# Minibinder design against a Psychroserpens alpha amylase N-terminal Ig-like domain protein

The target is a protein from Psychroserpens annotated as containing an alpha amylase N-terminal Ig-like domain. The sequence used here may be just one domain of it.

Target sequence: MKKNVTIILVSVFITLSFSCKQNVNNVTTINEDTFEVNAENEKIKLAVKEAQETLDYFIEELSKHAKDTNYWFVVKTKFESADYNEHMWVSTLGFDTNHFTGILINEPYWVQNVSIGDTVKIIRTDIEDWVITNDVKQISEGDFTEKYLFEEQ

The site is a surface of beta strands and adjoining loops, with aromatic and aliphatic side chains among charged ones. The binder is a helical minibinder of 82 residues that meets this surface mainly through helices 1 and 5.

Starting binder sequence: MSEETVLKGEDIKIIVQTLASDYLKLLLDLDEDEPIPEEDFEKLKKAVTERMPPKVKEQFKGEKLEDFVYSIIKLAIRFHGR

Here is the predicted structure of the unmutated complex.
């Protein structure tokens, strides 16, 4: 097993803020695939919707298994800087009222105001996807972005 | 947040910060599109495990710490660039 980190690709959420300036680098690659970008945006919207609709289940499981080191509770959210937005994953440690606290587990490619390993707080309404895993129990749940994108391919 | 949850957070910080440095080094040494060799996973696992504070090592009791470290390496790879 060598390489390649085919999972290196930065997840691009160019979609949900009409007030956001489009990232110029992303725009130059989209011209030929405008219809595919629109279809992917709709699938991402469905994934976000399902993640939000099921988030109470995620929160309940996080509370139940907070001390179990075999369980991982990971959420995806947008990080913004002055010129760029970047959608990254956070390993959550807990939830209090309306916020997750967790550790950023992606190294930012674009944004400059956070780094891998930072402790972050995320309001629950900003969650775009979630994953629960436990390899010992063979649990793998959520990952709605992959579910919707993969099912069409 | 309990004391045990805080310790888990500190463990994750150390692991991912160590991986960020060593992970970039591995990427620079690898051809594009090649999988990471199992030998490099073992090197990362061993290096990170040895750098954990003694308090954390005592809490995980040896072999379980290596499993925890391995799980974070798998998470970092699974979610890298996604």
């Amino acid at each position: 097993m060598k390489k390649n980190v085919t999972i290196i690709l930065v997840s691009v959420f160019i979609t949900l803020s009409f007030s956001c300036k489009q990232n110029v680098n992303n725009v130059t690659t989209i011209n030929e695939d405008t219809f595919e970008v629109n279809a992917e945006n709709e699938k991402i919207k469905l994934a976000v919707k399902e993640a939000q609709e099921t988030l109470d289940y995620f929160i309940e499981e996080l509370s139940k298994h907070a001390k179990d080191t075999n369980y991982w509770f990971v959420v995806k959210t947008k990080f913004e800087s002055a010129d760029y937005n970047e959608h990254m994953w956070v390993s959550t440690l807990g939830f209090d009222t309306n916020h997750f606290t967790g550790i950023l587990i992606n190294e930012p490619y674009w944004v400059q105001n956070v780094s891998i390993g930072d402790t972050v707080k995320i309001i629950r309404t900003d969650i775009e996807d979630w994953v629960i895993t436990n390899d010992v129990k063979q649990i793998s749940e959520g990952d709605f972005t992959e579910k919707y994108l993969f099912e069409e391919q | 947040m309990s004391e045990e949850t805080v310790l888990k957070g500190e463990d994750i910080k150390i692991i991912v910060q160590t991986l960020a440095s060593d992970y970039l080094k591995l990427l620079l040494d690898l051809d594009e599109d090649e999988p990471i060799p199992e030998e490099d996973f073992e090197k990362l696992k061993k290096a990170v495990t040895e750098r954990m504070p003694p308090k954390v090592k005592e809490q995980f009791k040896g072999e379980k710490l290596e499993d925890f470290v391995y799980s974070i390496i798998k998470l970092a790879i699974r979610f890298h660039g996604r």

All structures and binding effects here are computed, and only experiments could confirm them. Each step applies one or more mutations to the template, meaning the best design so far, and is compared with it.

## Helix 2, the termini and the main contact helices

Step 1 is L27I, and the variant is predicted to bind about as well as the template. Binder position 27, in helix 2, has no stable contact with the target as either leucine or isoleucine. The pose shifts and adds contacts elsewhere, including binder I12 against target S91, without a net benefit. The template is unchanged.

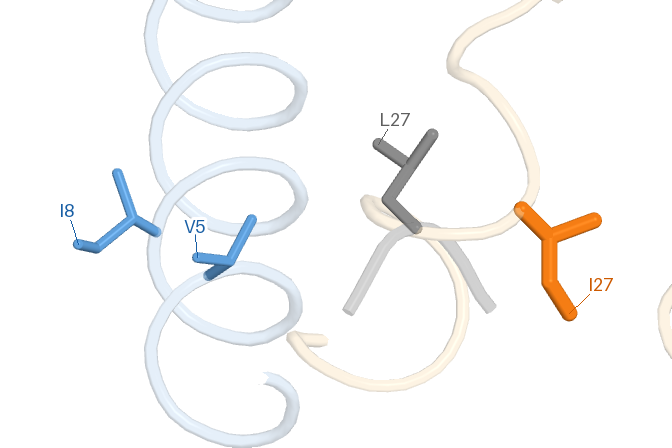
L27I near target V5 and I8, with the old side chain in gray, the new one in orange and target residues in blue. Dashes in these pictures mark polar contacts in a single prediction; the text goes by what most predictions agree on, which may be fewer bonds.

Step 2 combines I12Q, F79H and H80F, and the mutant looks like a large setback for predicted binding. In the template, binder I12 in helix 1 rests on target W72 and I103, and binder H80, in the terminal loop, touches target I8. Binder F79 in helix 5 lies against target V74, W89, I105 and V131, with a backbone hydrogen bond to N106. The variant has no reliable pose. Putting polar groups into two hydrophobic contacts is a plausible cause, though the mutations cannot be separated. All are dropped.

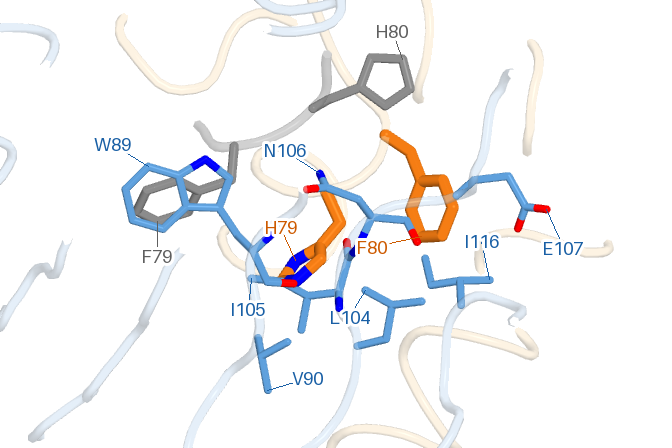
F79H and H80F, with the variant laid onto the template's pose, near target W89, I105, N106 and E107.

Step 3 is M1I, and its computed effect on binding is essentially null. The binder's N-terminal methionine reaches target L93 and T101, whereas the shorter, branched isoleucine touches only T101 in a shifted pose. That contact with L93 appears to contribute little. M1 stays.

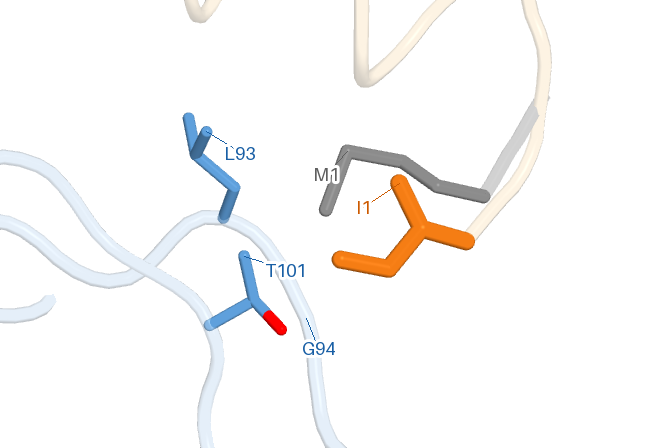
M1I near target L93, G94 and T101.

Step 4 makes F60W, K74R and R82H, and predicted binding stays about the same. The binder's loop residue 60 gains a contact with target T69 as tryptophan, while position 74 in helix 5 loses its salt bridge to target D135. Binder R82 has salt bridges to target D143 and E146 and a backbone hydrogen bond to K76; histidine instead leans on target W89 as the pose moves. New packing may offset the lost charge pairs, or those pairs may be worth little. The template stands.

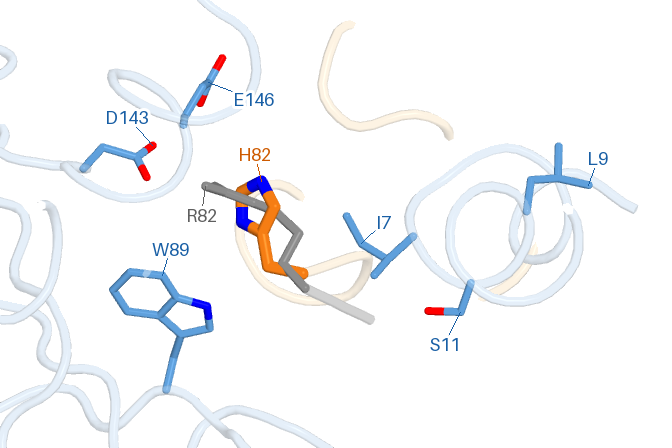
R82H near target W89, D143 and E146.

Step 5 introduces L30Y, R78L and F79W, and this variant is predicted to bind far more weakly than the template. Binder L30, in a loop, only grazes target K2. In helix 5, leucine cannot replace the salt bridge from binder R78 to target D143, and tryptophan may be too bulky for the space F79 occupies. No dependable pose emerges, so these explanations remain inferences. None of the mutations is kept.

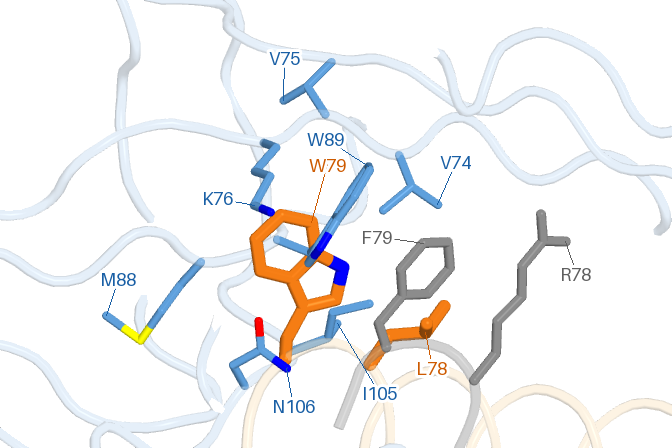
F79W and R78L, with the variant laid onto the template's pose, near target V74, K76, W89 and I105.

Step 6 brings I12L, E34Y and H80R, and the mutant looks like a wash in the prediction. Leucine at binder position 12 preserves the packing on target W72 and I103. In the binder's loops, Y34 gives up the salt bridge to target K3, and R80 brushes target N106 in place of the histidine's contact with I8. As the pose shifts, binder R82 trades target D143 and E146 for E86 and M88, and binder R78 gains a hydrogen bond to target S140. These outer polar contacts seem exchangeable. The template does not change.

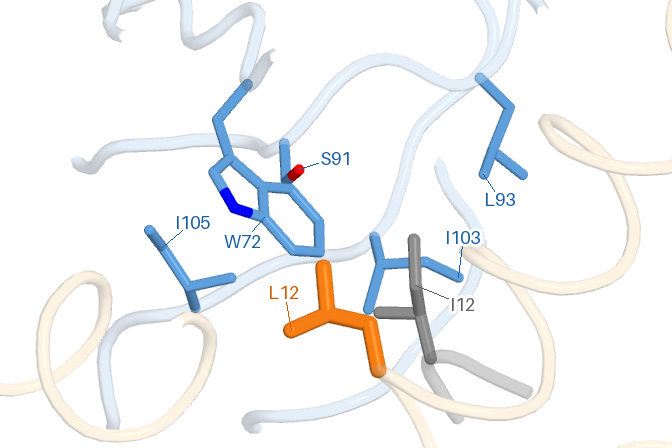
I12L near target W72, S91, L93, I103 and I105.

## Helix 5 and the hydrophobic patch

Step 7 is A76L, and its computed effect on binding is strongly favorable. Alanine at this helix 5 position has no lasting target contact, but leucine reaches target I105. The pose adjusts: binder V16 leaves target I105 and gains G117, binder L24 meets target E107, and binder R78 hydrogen-bonds to target S140. Leucine suits a helix, and its longer side chain probably covers hydrophobic surface that alanine cannot reach. The A76L variant becomes the template.

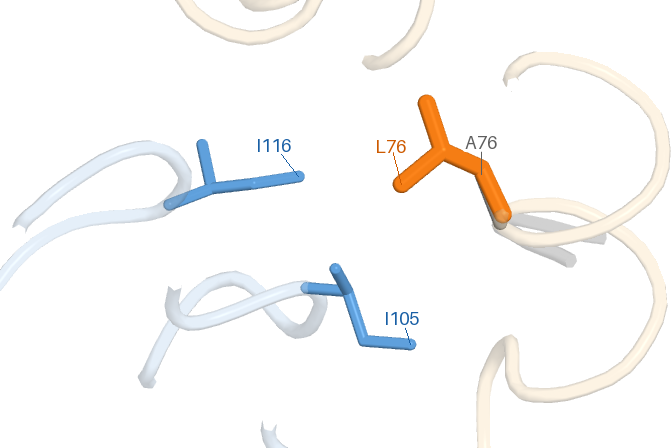
A76L near target I105 and I116.

Step 8 is F79L, and predicted binding deteriorates. Leucine at binder position 79 still touches target V74 and W89, but loses I105, V131 and the backbone hydrogen bond to N106. In the shifted pose, binder L75 picks up target V74, while the salt bridge from binder K74 to target D135 disappears. The smaller side chain seems to fill this patch less completely in this template, which keeps F79.

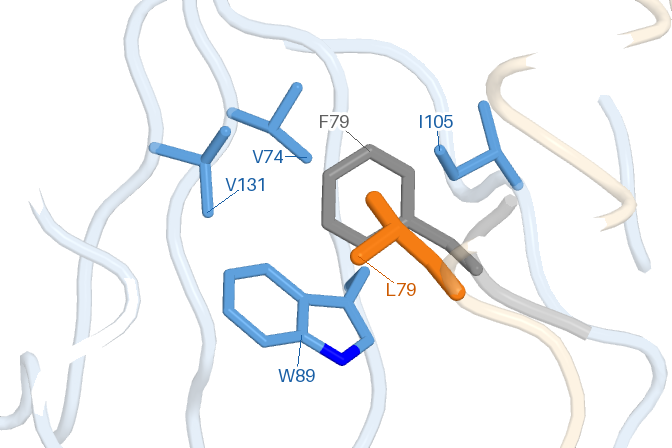
F79L near target V74, W89, I105 and V131.

Step 9 combines D29E, I72L and F79L, and the variant is predicted to bind more tightly than the template. Binder E29 in helix 2 just reaches target K2, which the shorter aspartate does not. Binder L72 in helix 5 packs against target W72, as isoleucine does, and binder L79 retains only target W89. The pose shifts, bringing binder T5, K13 and V16 against target L93, G117 and I105, respectively, while binder L24 leaves target E107.

Since F79L alone is unfavorable on the same template, D29E and I72L together more than make up for it, perhaps by letting helix 1 settle differently. Their separate contributions are unknown. All three mutations enter the template.

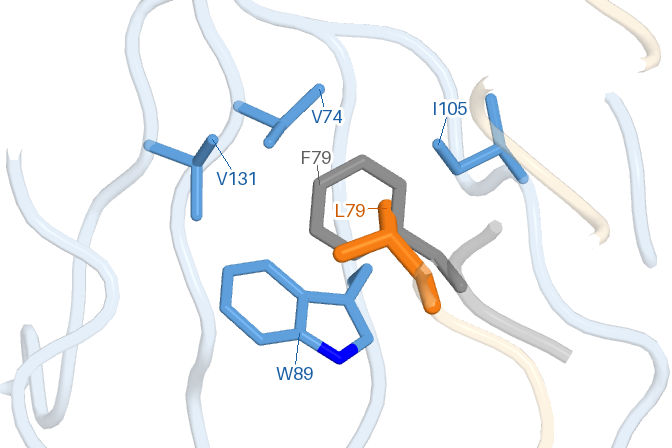
F79L as part of the triple mutant, near target V74, W89, I105 and V131.

Step 10 makes K13T, E29W and R78H, and the mutant looks like a major loss in predicted binding. Binder T13 in helix 1 keeps its contact with target G117 and adds a hydrogen bond to that backbone, while binder W29 loses the light touch on target K2. Binder H78 hydrogen-bonds to target D143, replacing arginine's salt bridge there and its hydrogen bond to S140. The binder adopts a different pose. Histidine is shorter and mostly neutral, so it may anchor helix 5 poorly, but the other mutations could also be responsible. The variant is set aside.

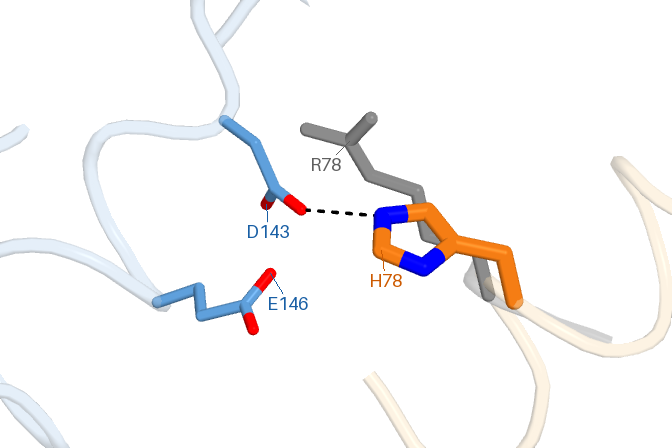
R78H, with the old binder laid onto the new pose, near target D143 and E146.

## Loops, rim and the edges of the patch

Step 11 is F60Y, and the computed effect on binding is negligible. Neither ring at this binder loop position holds a contact with the target, so the added hydroxyl has no apparent partner there. F60 stays.

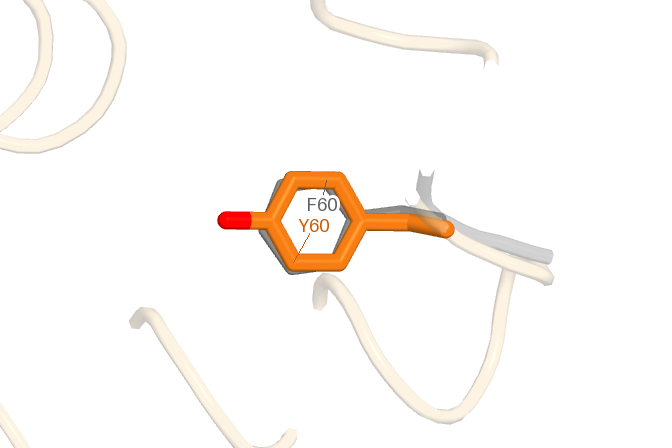
F60Y, with no target residue close enough to be drawn.

Step 12 is D31K, and binding to the target is expected to weaken. The aspartate in this binder loop lightly touches target K2, and lysine makes no stable contact. Reversing the charge near the target's K2 and K3 may replace a weak attraction with repulsion. The template keeps D31.

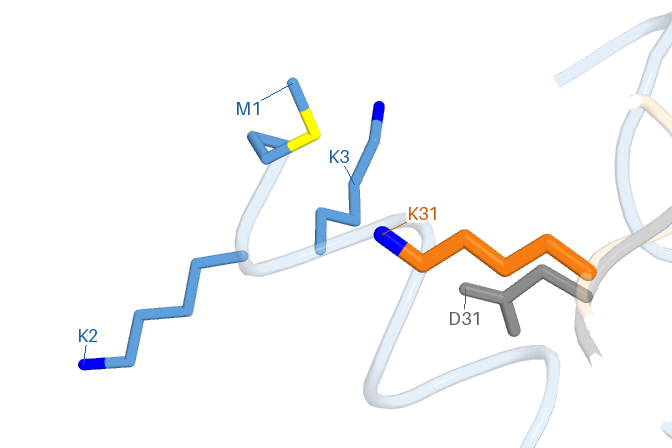
D31K near target M1, K2 and K3.

Step 13 introduces K8V, G9W and D31W, and the variant is predicted to bind much less tightly. In helix 1, binder K8 lies against target L93, and G9 sits just next to target L93 and I103. None of the new residues holds a target contact. The pose shifts and, although binder K74 pairs with target D135, the binder loses T5 on target L93 and the hydrogen bonds from Q17 to target I116 and from R82 to target W89. Tryptophan in place of glycine may push helix 1 away, though the shorter residue 8 and the lost acid at 31 could also matter. All three are discarded.

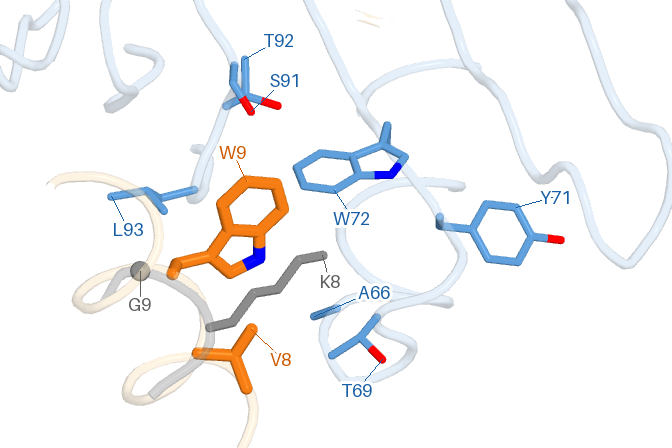
G9W and K8V, with the old binder laid onto the new pose, near target Y71, W72, S91 and L93.

Step 14 is Q59R, and the mutant looks like a setback for predicted binding. Binder position 59, in helix 4, makes no persistent target contact with either side chain. The pose shifts, and binder M1 and S71 gain packing on target L93 and W72, so the contacts do not explain the loss. Q59 is retained.

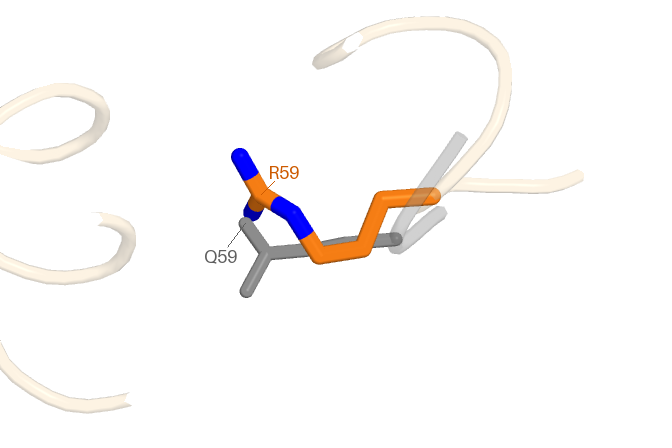
Q59R, with no target residue close enough to be drawn.

Step 15 is L79K, and its computed effect on binding is strongly unfavorable. Lysine at this binder position still lies against target W89 and adds a salt bridge to target D143. However, the pose shifts, and despite some new packing elsewhere, binder T5, Q17 and R82 lose the same contacts as in step 13. The salt bridge apparently does not repay the cost of placing a charge at a hydrophobic patch. L79 stays.

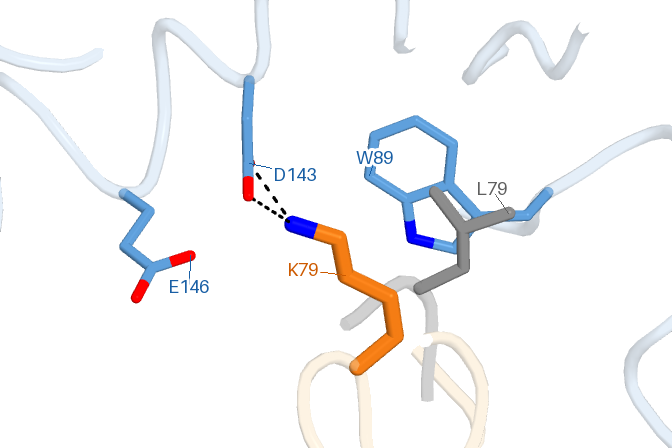
L79K, with the old binder laid onto the new pose, near target W89, D143 and E146.

Step 16 is G81R, and predicted binding declines. Neither residue in the binder's terminal loop has a stable target contact, so the interface offers no direct explanation. Glycine may allow a backbone shape that helps position neighboring R82. The template keeps G81.

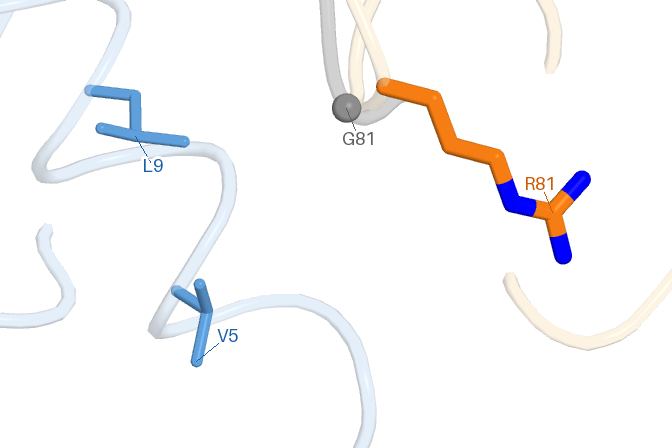
G81R near target V5 and L9.

## What the target wants from a binder

The best design is the step 9 variant, carrying D29E, I72L, A76L and F79L. It is predicted to bind far better than the starting design, and its interface is modelled with confidence.

Final binder sequence: MSEETVLKGEDIKIIVQTLASDYLKLLLELDEDEPIPEEDFEKLKKAVTERMPPKVKEQFKGEKLEDFVYSLIKLLIRLHGR

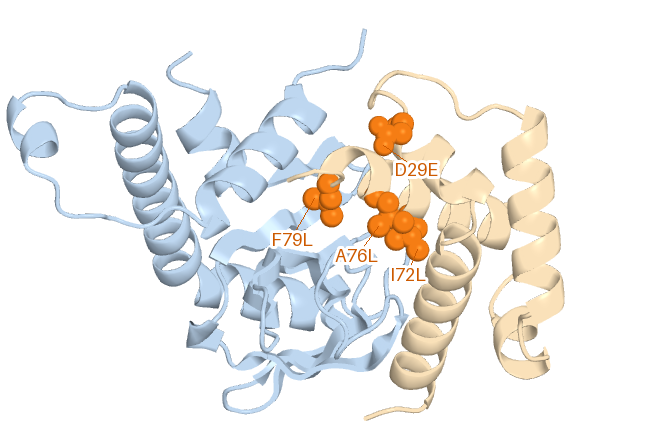
The final complex, with the target in pale blue, the binder in pale orange and the side chains that differ from the start as orange spheres.

The predictions favor hydrophobic coverage of target W72, W89, I103, I105 and I116. Binder I12, F68, L72 and L75 gather around W72, binder V16 and L76 cover I105, and binder L79 rests on W89. Leucine at 76 is the clearest individual gain. Position 12 appears to accept isoleucine or leucine. Position 79 suits phenylalanine, or leucine when accompanied by E29 and L72.

Around this core, binder E4 pairs with target K67, binder T5 and K8 lie on target L93, and binder Q17 hydrogen-bonds to the backbone of target I116. Binder R78 and R82 face the acidic edge formed by target D143 and E146. The predictions support keeping arginine at 78, although it is only ever replaced alongside other mutations, while R82's salt bridges look more negotiable. An acid at binder position 31 suits the target's basic N-terminus.

The predictions disfavor lysine at binder positions 79 and 31, and arginine at 59 and 81, even though the latter two make no stable target contact. With less certainty, they also disfavor polar residues at 12, histidine or tryptophan at 79, and bulk at 9.